Minibinder mutations against an EthD domain-containing protein

The target was an EthD domain-containing protein from Hyphomicrobiales.

Target sequence: MIKITYTVFPRVDLDYRTAMRLWMEDHGALVVRHAESLRLVRYVQTPRGVFAAVEAAMARSRSIDPPHPLGLAELYWNSREELDFSFTDPVARNAYRELLEDEKRFAEWKLSSPWIGEERVVIGAEAR

Starting binder sequence: GRFDELTEETLRQAIAMLSQRTDEQGRIFLDMFQRMLRALPNASPEQRAHARWVLRRAERYLDA

A model of the two together, with the target as the first chain:
């Protein structure tokens, strides 16, 4: 499968718990409403958990300043062709516009860039 | 560095320096910090941690 991956950062002027709720509940429901028109087959939200000490240790090992995202979003299509459809079909394009407008309510979208790739399963079951 | 703490003083200093920049990245940071300055009195610990991380990124940008 091919997917869009996106790290979601909260707005700097919004309470973190509020941003998390807007993303997980409201935005999640909006994605579900548009899934058929986008031909989206899987949507995964990975909210950042409470692992401050472990995250700090990993950051120290890499000499980085650890970020504070809400989490990671992953949107899946069965093929390149289905993903391409989502960017060209007028109904699908309207769905993307609604999703982007909703993201502005809770996200600093200029801190992250979505990217596209195909999963390469190295350990575990392969997608069929 | 000069922006290790998230305070009204450090935010106002960053805003002043960013206001002298004319590039898109500078405008992006400026907008964020102007909003953060207004939100600072009621900011939660998690919100402050995120904003401090953004402030340190802006420091690297300003020092470039």
């Amino acid at each position: 499968m091919i997917k869009i991956t996106y790290t979601v950062f909260p707005r700097v002027d919004l309470d973190y718990r509020t941003a998390m709720r807007l993303w997980m509940e409201d935005h999640g429901a909006l994605v579900v409403r548009h899934a058929e028109s986008l031909r989206l087959v899987r949507y995964v939200q990975t909210p950042r958990g409470v692992f401050a000490a472990v995250e700090a240790a990993m950051a120290r090992s890499r000499s980085i300043d650890p970020p504070h995202p809400l989490g990671l979003a992953e949107l899946y299509w069965n093929s390149r062709e289905e993903l391409d459809f989502s960017f060209t079909d007028p109904v699908a394009r309207n769905a993307y516009r609604e999703l982007l407008e909703d993201e502005k309510r809770f996200a600093e979208w200029k801190l992250s860039s979505p990217w596209i790739g195909e999963e390469r399963v190295v350990i575990g079951a392969e997608a069929r | 560095g000069r922006f290790d703490e998230l305070t009204e003083e450090t935010l106002r200093q960053a805003i002043a320096m960013l206001s002298q920049r004319t590039d898109e990245q500078g405008r992006i940071f400026l907008d964020m910090f102007q909003r953060m300055l207004r939100a600072l009195p009621n900011a939660s610990p998690e919100q402050r941690a995120h904003a401090r991380w953004v402030l340190r990124r802006a420091e690297r940008y300003l020092d470039a």

All structures and outcomes described here were predicted by computation, and none was measured in an experiment.

1. Binding to the target was examined for the p.Glu24Arg and p.Arg56Phe mutant, and the prediction was a loss relative to the parent sequence. Arg56, on binder helix 3, had formed a salt bridge with Asp65 in a target loop. Phenylalanine still lay against Asp65 but could not pair with its charge. On helix 2, Arg24 gave up the glancing contact Glu24 had made with target Lys110, and binder Trp53 also lost target His68. The missing salt bridge was a plausible cause, though the mutations were not separated.

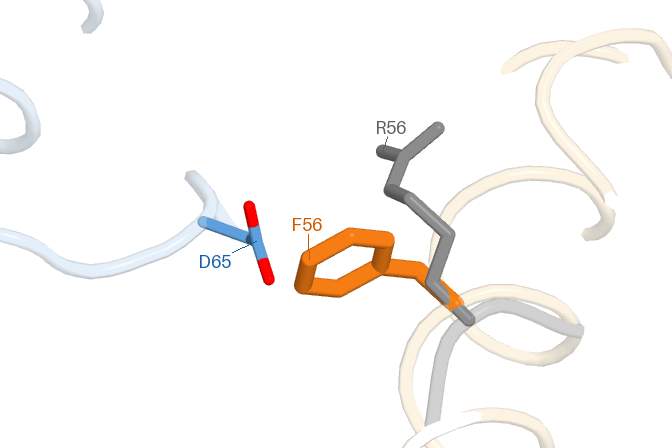
The p.Arg56Phe mutation beside target Asp65, with the old side chain in gray, the new one in orange and target residues in blue. The close-ups each come from a single predicted structure, whose polar contacts are dashed; the text goes by what most predictions agree on, which may be fewer bonds.

2. For the p.Ala51Met mutant, we expected binding to be stronger than that of the parent sequence. Ala51, on helix 3, had made no steady target contact, and methionine only grazed target Val12. However, binder Met32 and Arg35 now packed against Val12, and Trp53 reached target Leu111. The longer nonpolar side chain probably helped by settling other residues onto these hydrophobic groups. This mutant became the parent sequence.

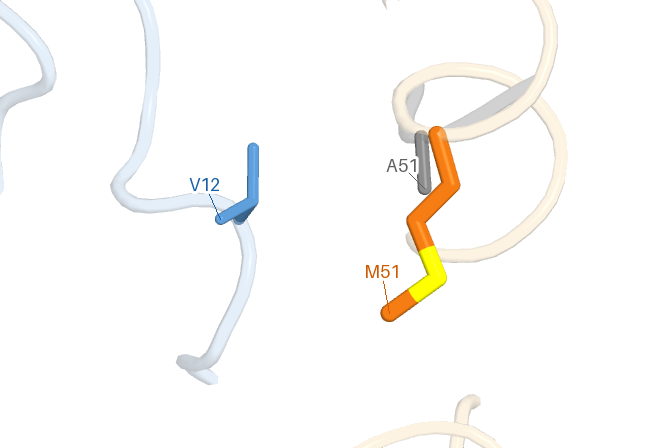
The p.Ala51Met mutation, shown with target Val12.

3. The p.Met32Tyr mutation appeared to impair binding in the model. Met32, on helix 2, had rested against target Val12, Glu108 and Leu111, and tyrosine touched the same residues, so the contacts did not explain the loss. A rigid ring may have fitted less comfortably there than an aliphatic chain.

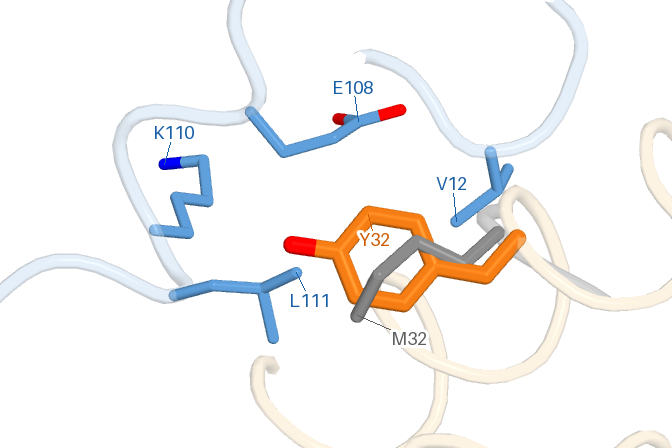
The p.Met32Tyr mutation among target Val12, Glu108, Lys110 and Leu111.

4. The predicted consequence of p.Arg35Leu with p.Arg56Ser was greatly weakened binding. Arg35, on helix 2, had formed salt bridges with target Asp13 and Glu108, despite lying near the like charge of target Arg11. Leucine kept the packing against Val12 and Asp13 but lost the ionic interactions. Ser56 offered target Asp65 a hydrogen bond in place of a salt bridge. Removing positive charge from opposite these acidic loop residues probably drove the loss, although each mutation's share was unknown.

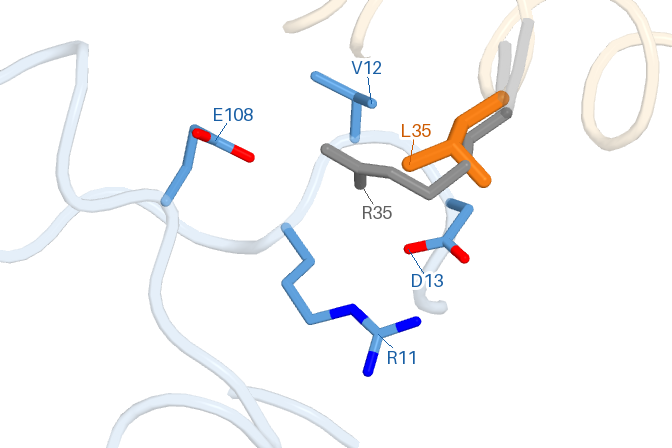
The p.Arg35Leu mutation near target Arg11, Val12, Asp13 and Glu108.

5. Relative to the parent sequence, p.Met32Val with p.Arg57Asp seemed to strongly disfavor complex formation in the model. The short valine kept target Val12 but no longer reached Glu108 or Leu111. Position 57, on helix 3, only brushed target Leu111 as either arginine or aspartate. The lost reach at 32 could have been responsible, as could a new negative charge facing a site with several acidic residues.

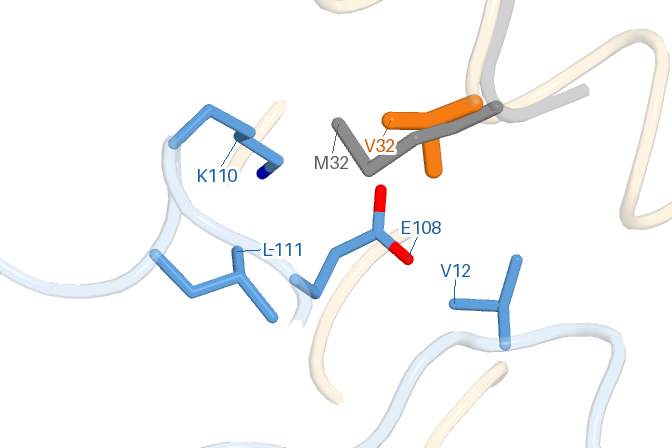
The p.Met32Val mutation with target Val12, Glu108, Lys110 and Leu111.

6. When p.Trp53Thr was examined, the computed result was weaker binding than for the parent sequence. Trp53, on helix 3, had spread across target Phe9, Asp65, Pro67 and Leu111 and hydrogen-bonded to the backbone of Asp65. Threonine retained none of this and instead bonded to the backbone of target Pro66, while binder Arg60 gained a salt bridge with Asp65. These polar contacts apparently could not replace the broad surface of the indole ring.

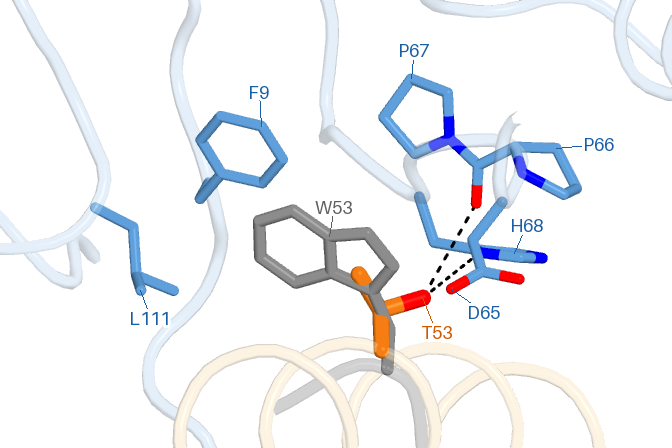
The p.Trp53Thr mutation with target Phe9, Asp65, Pro66, Pro67, His68 and Leu111.

7. For p.Phe33Val with p.Ser44Asp, we expected tighter binding than for the parent sequence. Position 33, on helix 2, had no steady target contact before or after. In the loop preceding helix 3, Ser44 had just skimmed target Asp15. Aspartate brought a like charge near that residue but hydrogen-bonded to the backbone of target Tyr16, as suits a carboxylate near the start of a helix. Binder Gln47 also gained a hydrogen bond to the target Leu14 backbone and Arg60 a salt bridge with Asp65, while Met32 lost Val12. The new polar contacts may have outweighed the repulsion, but neither mutation could be credited alone. Both were carried forward with Met51 as the new parent sequence.

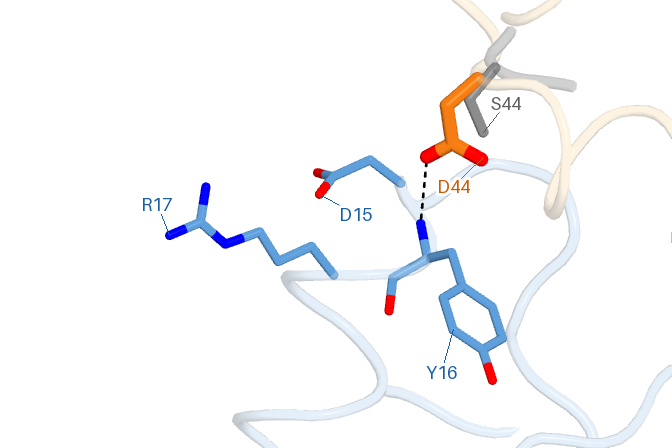
The p.Ser44Asp mutation beside target Asp15, Tyr16 and Arg17.

8. Together, p.Met32Lys and p.Asp63Arg appeared to reduce predicted binding. Lysine kept methionine's packing against target Glu108 and Leu111, and added a salt bridge with Glu108 and a hydrogen bond to the backbone of target Trp109. Position 63, late in helix 3, had no steady target contact in either form. The contacts alone would have suggested a gain. One possibility was that stripping water from the lysine's charge cost more than the new bonds returned.

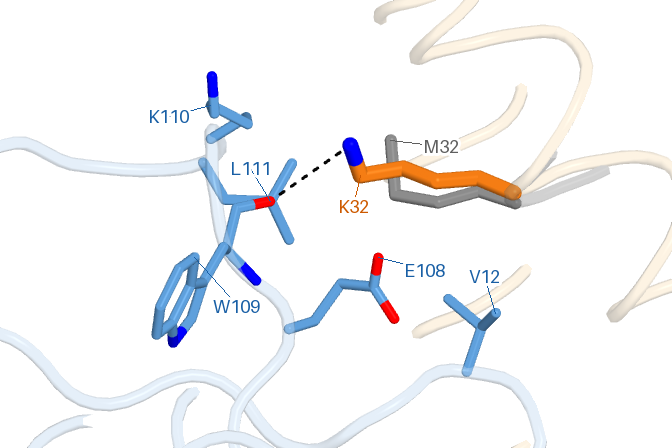
The p.Met32Lys mutation with target Val12, Glu108, Trp109, Lys110 and Leu111.

9. The modelled consequence of p.Arg35Lys was weakened binding. Lysine preserved the positive charge, the packing against target Val12 and Asp13 and the salt bridge with Glu108, and it remained close to Arg11. The salt bridge with Asp13, however, was gone. Arginine's broad guanidinium group could apparently span these carboxylates where a compact amino group could not, which also fitted the loss seen in the mutant carrying Leu35.

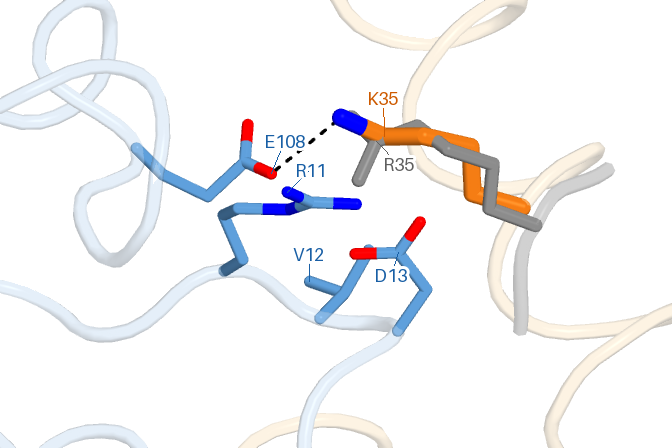
The p.Arg35Lys mutation near target Arg11, Val12, Asp13 and Glu108.

10. Compared with the parent sequence, p.Gly26Ala with p.Met32Lys seemed to disfavor the predicted complex. Neither glycine nor alanine at 26, on helix 2, held any steady target contact. Lys32 again packed against target Glu108 and Leu111, paired with Glu108 and bonded to the Trp109 backbone. A repeated loss with a different companion mutation pointed toward the lysine.

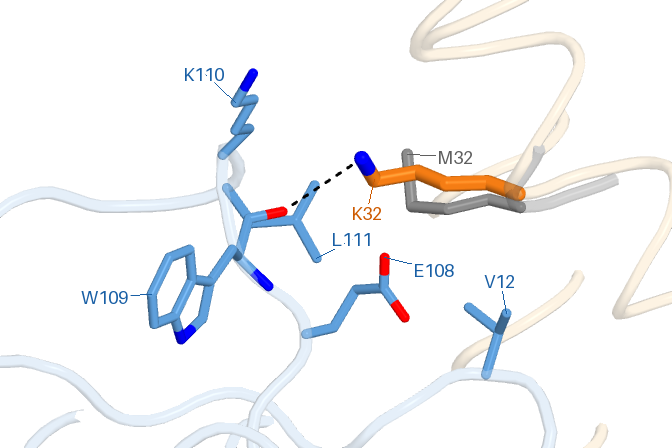
The p.Met32Lys mutation of mutant 10, with target Val12, Glu108, Trp109, Lys110 and Leu111.

11. Binding was examined for p.Gln20Ala with p.Met32Lys, and the prediction fell below that for the parent sequence. Position 20, on helix 1, did not engage the target before or after. Lys32 made the same salt bridge and backbone hydrogen bond as before, again with no net benefit, consistent with a preference for an uncharged side chain beside target Leu111.

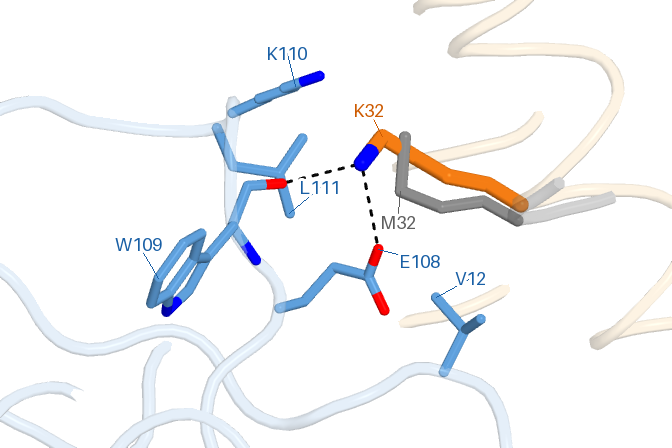
The p.Met32Lys mutation of mutant 11, with target Val12, Glu108, Trp109, Lys110 and Leu111.

12. For p.Met32Lys with p.Leu40Ile, we expected binding to be weaker than that of the parent sequence. Position 40, on helix 2, had no steady target contact as either isomer. Lys32 repeated its interactions with target Glu108, Trp109 and Leu111, and binder Arg56 stopped packing against Asp65. Although lysine was never tried alone, it was the common element in four losing mutants and their likeliest cause.

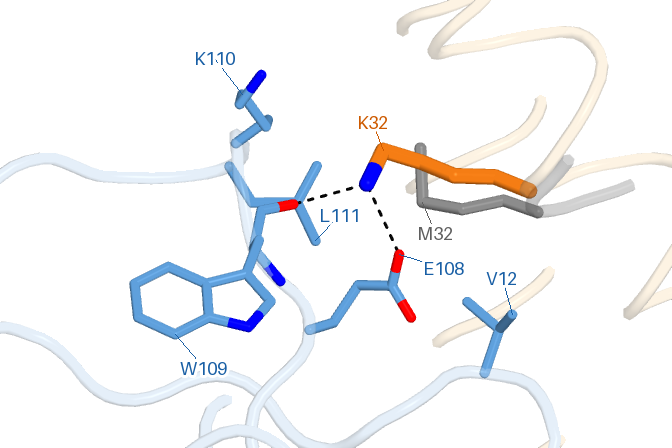
The p.Met32Lys mutation of mutant 12, with target Val12, Glu108, Trp109, Lys110 and Leu111.

13. The combination of p.Val33Ala and p.Arg57Lys appeared to have little effect on predicted binding. Position 33 still made no steady target contact. Lys57 kept the positive charge and packed against target Leu111, which arginine had only brushed, while binder Gln47 lost its hydrogen bond to the Leu14 backbone. These changes were either minor or offsetting, and the parent sequence was retained.

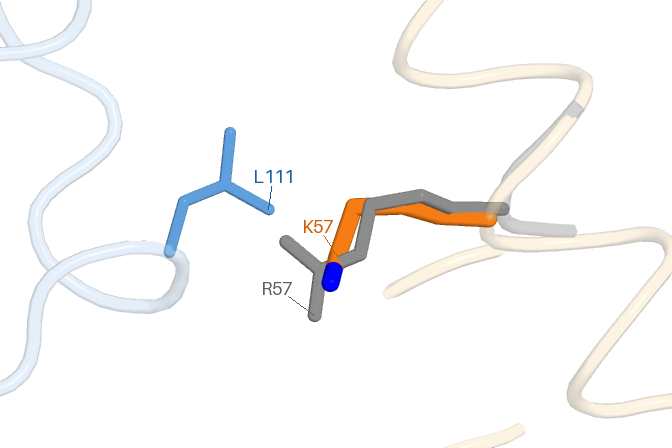
The p.Arg57Lys mutation beside target Leu111.

14. The predicted consequence of p.Met32Ile with p.Arg57Lys was essentially preserved binding. Isoleucine held target Glu108 and Leu111, as methionine had, and added Val12, while Lys57 only grazed Leu111. Binder Gln47 gained packing on target Asp15 and Met51 on Val12, but Trp53 lost Leu111. Position 32 thus seemed to accept another aliphatic side chain with enough reach. The parent sequence was kept.

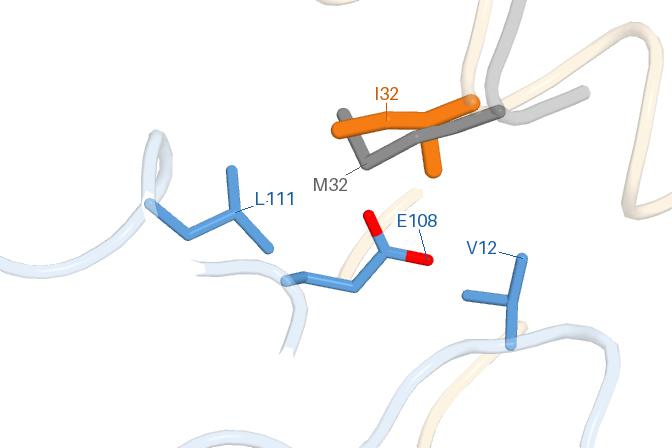
The p.Met32Ile mutation among target Val12, Glu108 and Leu111.

15. Relative to the parent sequence, p.Val54Asp seemed to disfavor complex formation severely in the model. Val54, on helix 3, had only lightly touched target Val12 and Leu111. The mutant could not be placed on the target with confidence, so its contacts were unknown. A carboxylate near these hydrophobic residues would probably have been costly to bury, and aspartate may also have destabilized the helix.

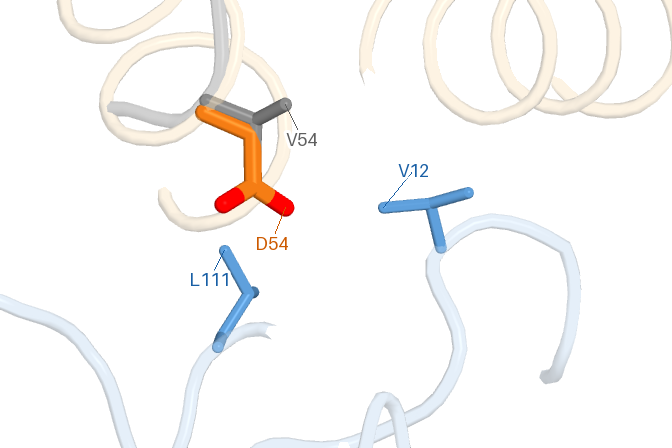
The p.Val54Asp mutant laid onto the pose of the earlier design, with target Val12 and Leu111.

16. Binding was examined for p.Gln13Ala, and the computed result was near parity with the parent sequence. Binder position 13, on helix 1, made no steady target contact in either form. Gln47 again lost its hydrogen bond to the target Leu14 backbone, suggesting that this bond contributed little by itself. The mutation was not kept.

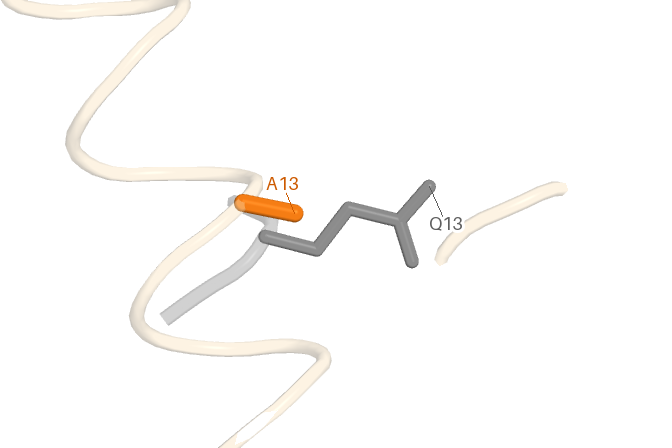
The p.Gln13Ala mutation, with no target residue close enough to be drawn.

The best design overall was mutant 7, carrying p.Phe33Val, p.Ser44Asp and p.Ala51Met. It was predicted to bind far better than the starting design, and its interface was modelled with confidence.

Final binder sequence: GRFDELTEETLRQAIAMLSQRTDEQGRIFLDMVQRMLRALPNADPEQRAHMRWVLRRAERYLDA

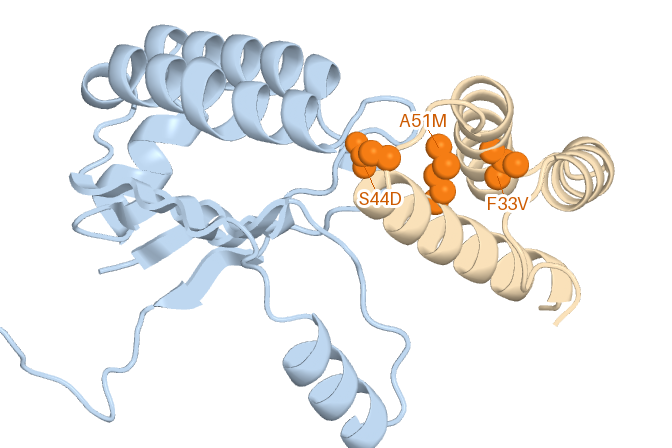
The final complex, with the target in pale blue, the binder in pale orange and the side chains that differ from the start as orange spheres.

The predictions favored a binder that covered the target's nonpolar residues with helices 2 and 3 and met its acidic loops with positive charge. The clearest preferences were the large ring of Trp53, over target Phe9, the Asp65 to His68 loop and Leu111, and the guanidinium of Arg35, bridging target Asp13 and Glu108. Arg56 and Arg60 paired with target Asp65, though their separate contributions were not isolated. Near target Val12 and Leu111, the models favored nonpolar side chains: methionine or isoleucine at 32, methionine at 51 and valine at 54. Asp44, which arrived with Val33, joined Gln47 and His50 in hydrogen-bonding to the target backbone between Pro10 and Tyr16. Binder Ile28, Met36, Ala39, Glu46 and Ala49 supplied further packing but, like Gln47 and His50, were never varied.

The predictions argued against a small residue at 53, aspartate at 54, tyrosine at 32 and even the conservative lysine at 35. With less certainty, because the mutations came in pairs, they also disfavored losing the charge at 56, aspartate at 57, and valine or lysine at 32, even when that lysine added a salt bridge.